Client: My target is an RNA polymerase sigma-70 region 4 domain-containing protein. The site spans helices and nearby loops rich in histidines and acidic residues, and the binder is a nanobody.

Target sequence: MDTVGAELHAFLIQLGKKPDCVSHKTAHYVEHILHLLSADDEETLLHFYGIFGHRQETLKSLADERKISMEELAAQIAKHLRQLAITPEWQMVKNLIHPQ

Starting nanobody: EVQLVESGGGLVQPGGSLRLSCAASGRTLSDYVFAWFRQAPGQEREFVAGIRWSYGRTLYADSVRGRFTNSRDNSKNTLYLQMNSLRAEDTAVYYCAALDILKGGLFEEDGSYDYWGQGTLVTVSS

Modelled complex:
């Protein structure tokens, strides 16, 4: 698995499982990162990962709601993760969660 | 600690409008999700609208979508619920509530919220 979106993906999974794994500052930056997407794409990620108070939904449920296949939705999610992972905002979050 | 005080409730005719206010006080209010809930007599408290931190993106219960607008004035630390096209079924005590973004509860569930106002009564009646 390469690399550019994978770290962000793993982080968002962790955030969904344990919201207090980050500081409030970090949470605010993550929120700003998600806002780089359209409202609909952000909503998809919020529910896919179950973060910031959103109920986690399965890939199938989200795909059915959007009237696309699970494979198409997974590809969209992966694309958005790669797009977000190259942002300066994500680099800031990485520094906050991996402090020196 | 967050303290919340609602105001603006009253009697209004069906089809009318009303704006509720929730004055919030406490440190670092930006660390909280704020929401409006309501409770009609003999019923469970239900979610009405919630605001995430991000630029006023708001989620609404289906029953109020298109009629209610949730907003925040950061300079006054006040939340507003603009209620339009009111119906008899909107009659309830309205509460505002706050949830720390790190707590991990579901924002549509009243049990997730640690801080509550005392409520303001809205009556929609002819």
């Amino acid at each position: 698995m390469d690399t550019v979106g994978a770290e962000l993906h793993a982080f968002l999974i962790q955030l969904g499982k344990k919201p207090d794994c980050v500081s409030h500052k970090t949470a605010h930056y993550v929120e700003h990162i998600l806002h780089l997407l359209s409202a609909d794409d952000e909503e998809t990620l919020l529910h896919f990962y179950g973060i910031f108070g959103h109920r986690q939904e399965t890939l199938k449920s989200l795909a059915d709601e959007r009237k696309i296949s699970m494979e198409e939705l997974a590809a969209q999610i992966a694309k958005h993760l790669r797009q977000l992972a190259i942002t300066p905002e994500w680099q800031m979050v990485k520094n906050l969660i991996h402090p020196q | 600690e967050v303290q919340l005080v609602e105001s603006g409730g009253g009697l209004v005719q069906p089809g009318g409008s009303l704006r509720l206010s929730c004055a919030a006080s406490g440190r670092t209010l930006s660390d909280y999700v704020f929401a409006w809930f309501r409770q009609a007599p003999g019923q469970e408290r239900e979610f009405v609208a919630g605001i995430r931190w991000s630029y006023g993106r708001t989620l609404y219960a289906d029953s109020v979508r298109g009629r209610f607008t949730n907003s925040r004035d950061n300079s006054k630390n006040t939340l507003y619920l603009q209620m339009n096209s009111l119906r008899a079924e909107d009659t309830a005590v309205y509460y505002c509530a706050a949830l720390d973004i790190l707590k991990g509860g579901l924002f549509e569930e009243d049990g997730s919220y640690d801080y509550w106002g005392q409520g303001t009564l809205v009556t929609v009646s002819s």

Consultant: Every effect here rests on a computed rating of a predicted interface, so neither structures nor outcomes are measured. Numbering is sequential along each chain, with no antibody scheme. Each step mutates the best design so far, the template, and is compared with it.

At the start, D31 in CDR1 hydrogen bonds to target H28. CDR2 faces target E31, H35 and E42, while CDR3 reaches target H24, G53 and R55.

Client: What does G105R+F107M do in CDR3?

Consultant: It scores above the starting design and becomes the template. M107 keeps the backbone hydrogen bond to target G53 and adds packing there, perhaps because flexible methionine fits more closely than a rigid ring. R105, like the glycine, only grazes G53. Neither mutation can take the credit alone.

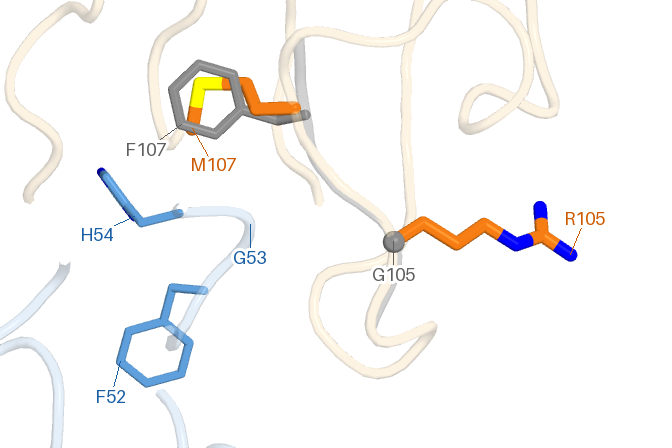
G105R+F107M near target F52, G53 and H54, with old side chains gray, new ones orange and target residues blue. These views use one predicted model apiece and draw its polar contacts as dashes; the text follows the consensus of the predictions, so the two can differ.

Client: And Y55A+L106N?

Consultant: Predicted affinity increases, so both mutations carry forward. In CDR2, Y55 lies against target E31, H32 and H35, whereas alanine just brushes H35. N106 still rests against target R55. Binder R52 gains a salt bridge to target E42, and binder L102 reaches target P19. Removing the ring may let neighboring residues settle better.

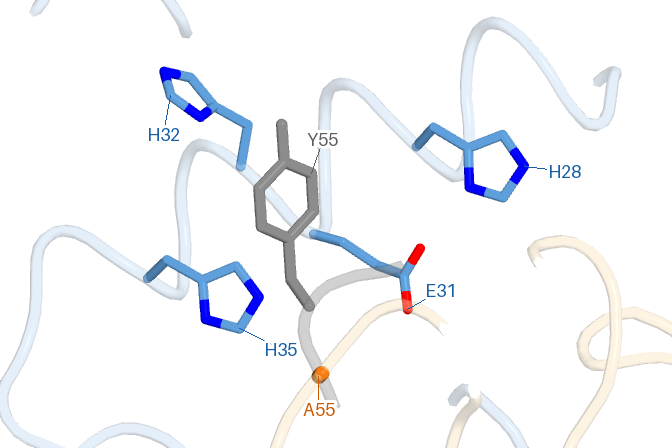
Y55A beside target H28, E31, H32 and H35.

Client: How does A55L+R57Y fare in CDR2?

Consultant: It scores far below the template. There, R57 sits against target A39 and forms salt bridges with target D40 and E43, which neutral tyrosine cannot do. Leucine also returns bulk to position 55. The variant cannot be placed reliably, so both explanations are inferences.

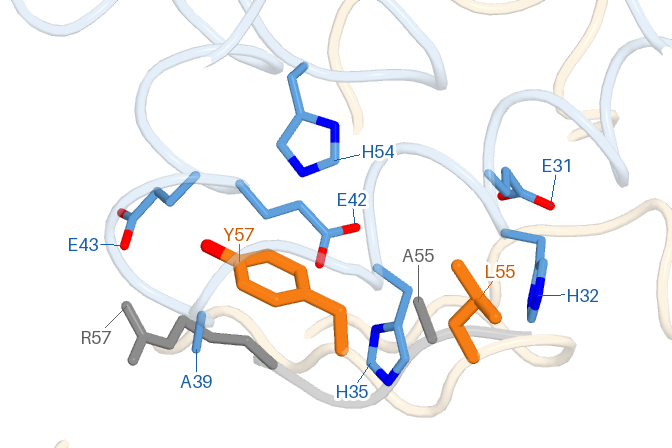
A55L+R57Y with target H35, A39, E42 and E43.

Client: What about R52V+S54Y, in the same loop?

Consultant: Computed binding goes down sharply, and no dependable pose emerges. In the template, R52 pairs with target E31 and E42, while S54 hydrogen bonds to E31. Valine removes the positive charge, and tyrosine may be too large for the serine's place.

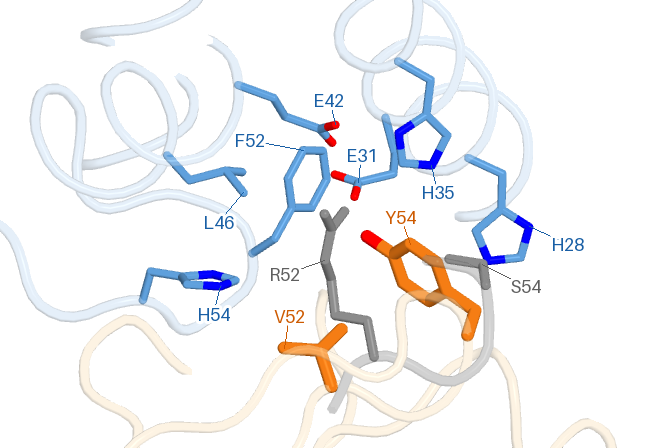
R52V+S54Y with target E31, H35, E42 and L46.

Client: What comes of I101Y+D114A in CDR3?

Consultant: Predicted affinity is essentially unchanged, and the template stays. Y101 keeps the isoleucine's contact with target F52, adds packing against target A27 and E31, and hydrogen bonds to target H28 and E31. Position 114 has no lasting contact either way. The extra contacts bring no net benefit, possibly because burying polar groups costs their bonds to water.

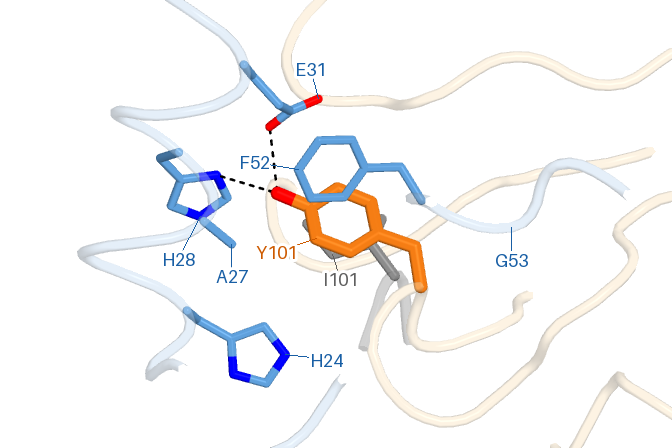
I101Y among target A27, H28, E31 and F52.

Client: And the step with V33P+R52S+L102F?

Consultant: That gives a large predicted loss, with no trustworthy pose. Serine cannot replace the salt bridges of R52. In the template, L102 nestles among target P19, V22, H24 and A27, where a ring may fit poorly. V33 only skims target F52, but proline could distort CDR1.

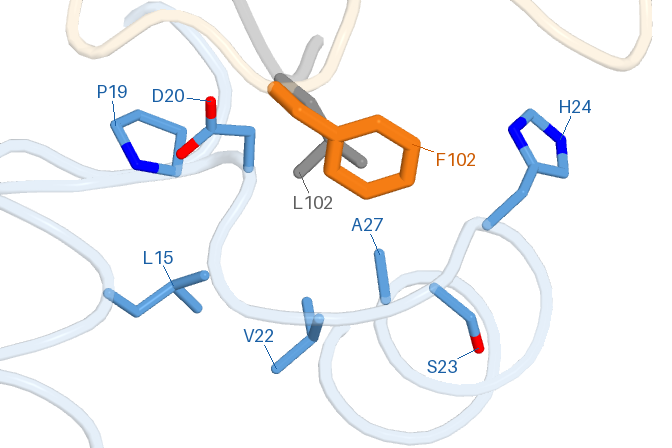
L102F near target P19, V22, H24 and A27.

Client: What does D31N+I101P+L102V do?

Consultant: It is predicted to weaken binding greatly. The new pose is uncertain, so only the old contacts guide us: D31 with target H24 and H28, I101 with target F52, and L102 with the patch around target V22. Proline might bend CDR3, and valine has less reach than leucine.

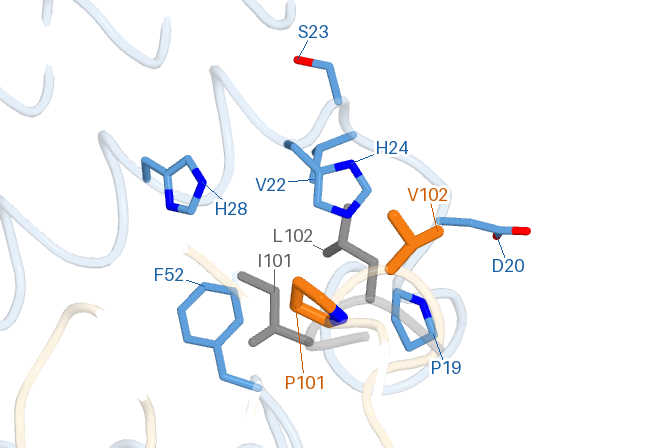
I101P+L102V laid onto the template's pose, near target V22, H24 and F52.

Client: How about N106L+E108D in CDR3?

Consultant: Predicted affinity decreases steeply. Yet position 106 still lies against target R55, and the shorter acid at 108 keeps its salt bridge to that arginine, so the local contacts don't explain it. Elsewhere, binder D100, I101 and L102 lose packing with target H24, F52 and P19 respectively, suggesting a shifted loop.

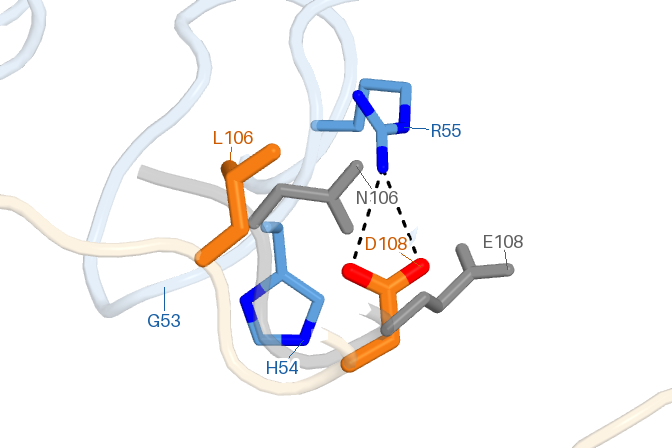
N106L+E108D beside target G53, H54 and R55.

Client: What happens with S30F+D31N+A55P?

Consultant: The variant scores far below the template. F30 leans on target H28, N31 retains the aspartate's contacts, and the P55 backbone hydrogen bonds to target H35. However, CDR3 loses the same packing as in the previous step, which may outweigh these additions.

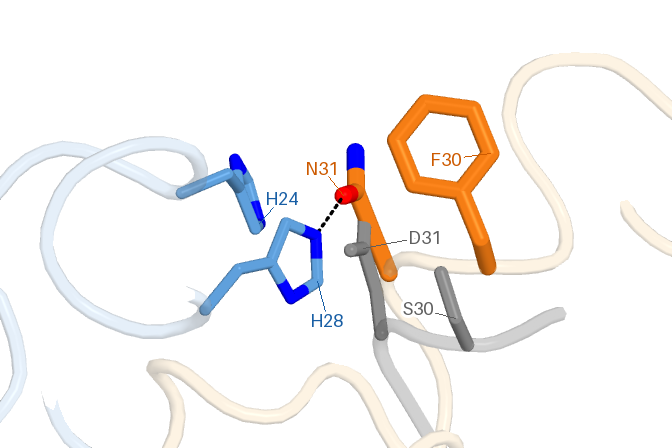
S30F+D31N next to target H24 and H28.

Client: And S30N+S54R+R57W?

Consultant: Computed binding goes down a long way. N30 hydrogen bonds to target H28 through its backbone, R54 pairs with target E31, and W57 spreads over a surface including target L34, L46 and F52. But the R57 salt bridges vanish, as does the one from binder R52 to target E42. Broad packing seems a poor substitute for those charge pairs.

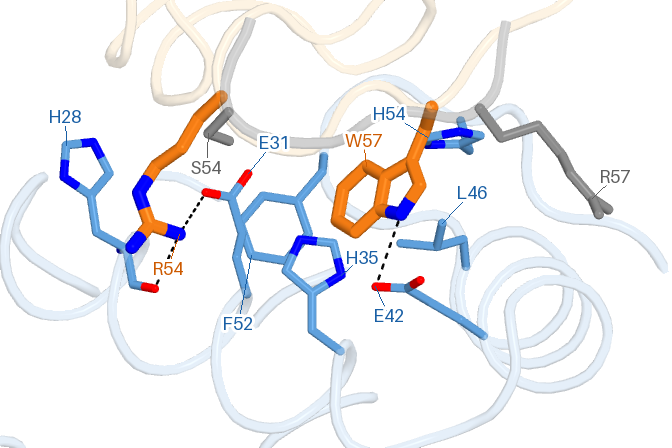
S54R+R57W with target H28, E31, E42, L46 and F52.

Client: Where does S54D+R105Y land?

Consultant: It is a large predicted loss. D54 gives up the serine's hydrogen bond to target E31, plausibly because the two acids repel. Y105, like the arginine, has only a glancing contact with target G53. Binder L102 also slips away from target P19 and V22.

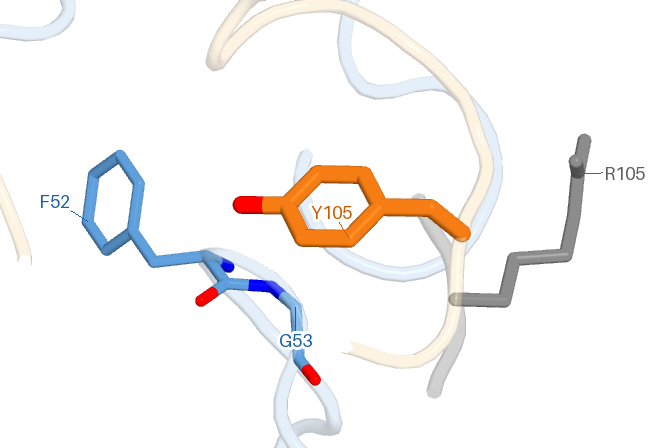
R105Y near target F52 and G53.

Client: What about S30G+R105L?

Consultant: Predicted affinity decreases greatly. Both positions hardly engage the target before or after, so their contacts say little. Binder I101 loses target F52, and binder L102 loses target A27. Glycine may loosen CDR1, or the charge of R105 may matter near an acidic site.

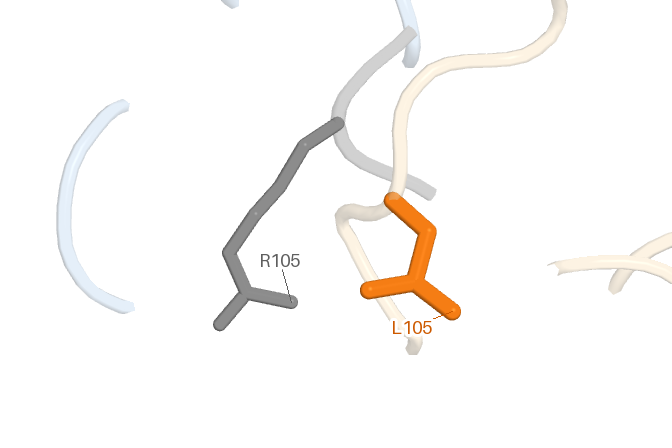
R105L, with no target residue close enough to be drawn.

Client: How does S30V+N106V+D110P compare?

Consultant: It brings a predicted gain and becomes the template. V30 packs against target H28, which serine only brushes, and V106 stays against target R55. Binder E109 takes over the R55 salt bridge from E108, and binder L102 adds target F52. P110 has no steady contact but might stiffen CDR3. The individual contributions cannot be separated.

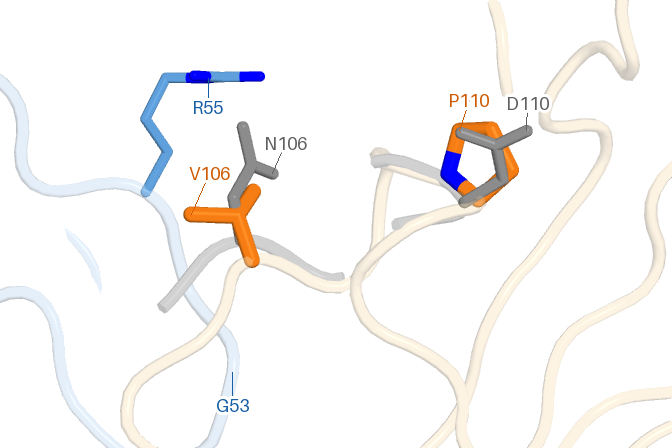
N106V+D110P with target G53 and R55.

Client: What does D100T+E109Q do to that template?

Consultant: It is predicted to weaken binding severely, leaving no reliable pose. In the template, D100 hydrogen bonds to target H24 and E109 pairs with target R55. Both replacements are polar but neutral, so one or both CDR3 charges probably matter.

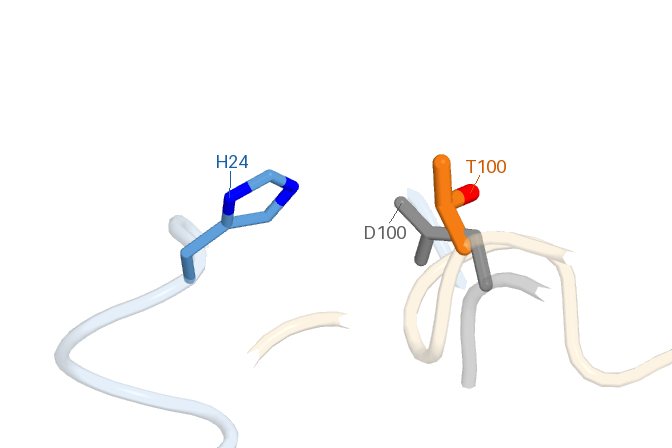
D100T beside target H24.

Client: And D31Y+I101F+L102F?

Consultant: That scores far below the template. Y31 touches target H24 and H28 but loses the hydrogen bond to H28. F101 keeps target F52 and adds target E31. F102 holds target H24 and A27 but loses P19, V22 and F52, suggesting that a flat ring fits this patch less well than branched leucine.

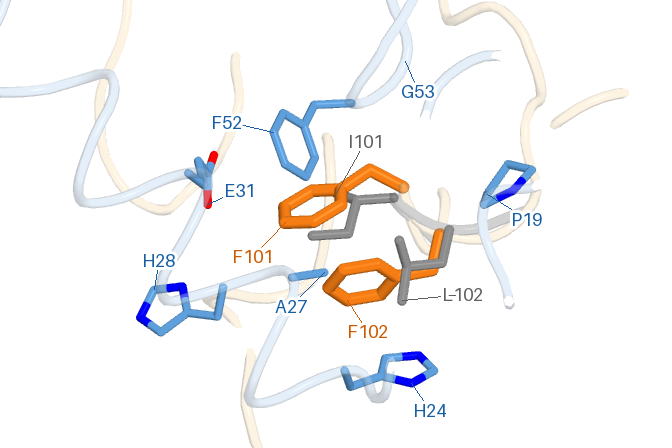
I101F+L102F among target P19, H24, A27, E31 and F52.

Client: What is the effect of R52K+R57V?

Consultant: Computed binding goes down heavily. K52 rests against target E31 and F52 without the arginine's salt bridges, and V57 cannot pair with target D40 or E43. A positive charge alone may be insufficient at 52, since arginine's broad tip spans two acids more readily than lysine's.

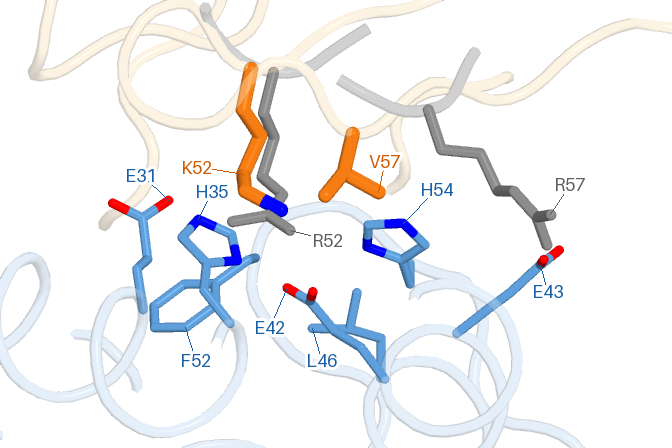
R52K+R57V facing target E31, E42, E43 and F52.

Client: How about V33N+A55F+D100S?

Consultant: The result is a large predicted loss. N33 gains a hydrogen bond to the backbone of target F52, and F55 covers target E31, H32 and H35 much as the earlier tyrosine does. S100, though, loses the hydrogen bond to target H24. That missing bond or the renewed bulk at 55 could be responsible.

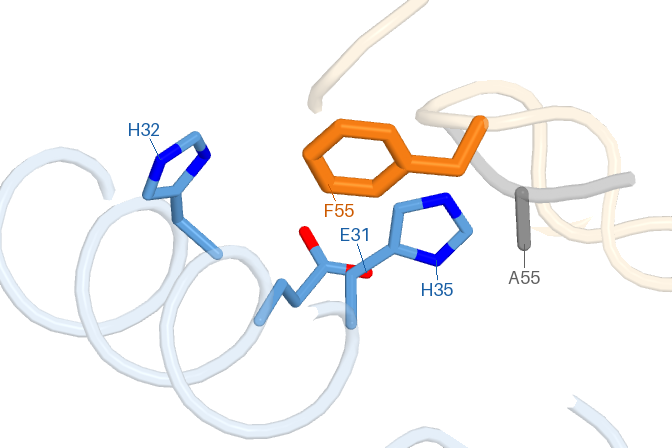
A55F against target E31, H32 and H35.

Client: And I101S+E108T?

Consultant: Predicted affinity decreases markedly. Small, polar S101 gives up packing against target F52, while position 108 stays at the fringe of target R55. Binder R52 loses its bridge to target E42, and binder R57 trades target D40 for E42, so the disturbance appears to reach CDR2.

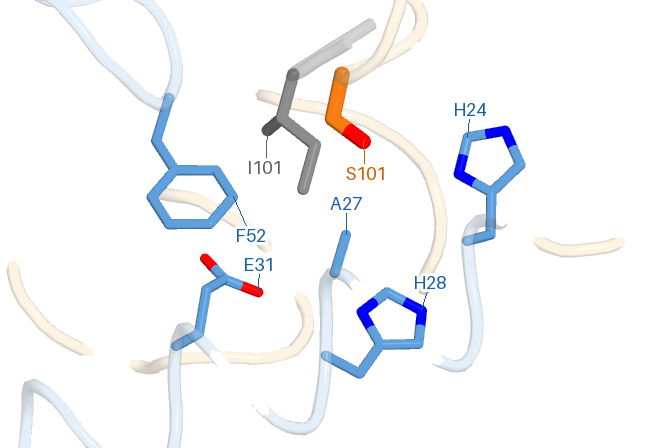
I101S near target H24, A27 and F52.

Client: Which design comes out best overall?

Consultant: The template carrying S30V+Y55A+G105R+L106V+F107M+D110P relative to the start. It scores far above the starting nanobody, and its interface is predicted with confidence.

Final sequence: EVQLVESGGGLVQPGGSLRLSCAASGRTLVDYVFAWFRQAPGQEREFVAGIRWSAGRTLYADSVRGRFTNSRDNSKNTLYLQMNSLRAEDTAVYYCAALDILKGRVMEEPGSYDYWGQGTLVTVSS

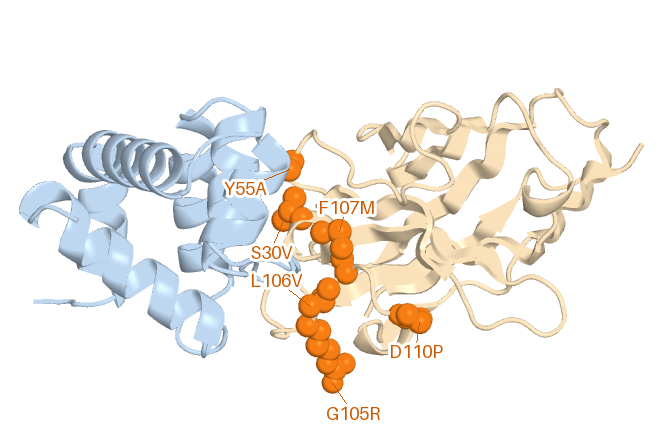
The final complex, with the target pale blue, the binder pale orange and side chains that differ from the start as orange spheres.

Client: So what does this target want from a binder?

Consultant: The predictions favor matched charges and compact hydrophobic side chains, though every step combines mutations, so preferences at single positions are inferred. In CDR2, they favor arginines at 52 and 57 facing target E31, D40, E42 and E43, a small hydrogen bond donor at 54, and alanine at 55. Binder D31 and D100 serve target H28 and H24, and binder E109 pairs with target R55.

For packing, they favor V30 against target H28, I101 against target F52, and L102 among target P19, V22, H24, A27 and F52. Binder V106 and M107 line the target loop from G53 to R55, with binder R105 retained beside them.

They disfavor removing those charges, putting an acid or a large residue at 54, adding bulk at 55, or placing a ring at 102. Added contacts alone are a poor guide, since several variants gain them while disturbing existing ones, and computed binding goes down.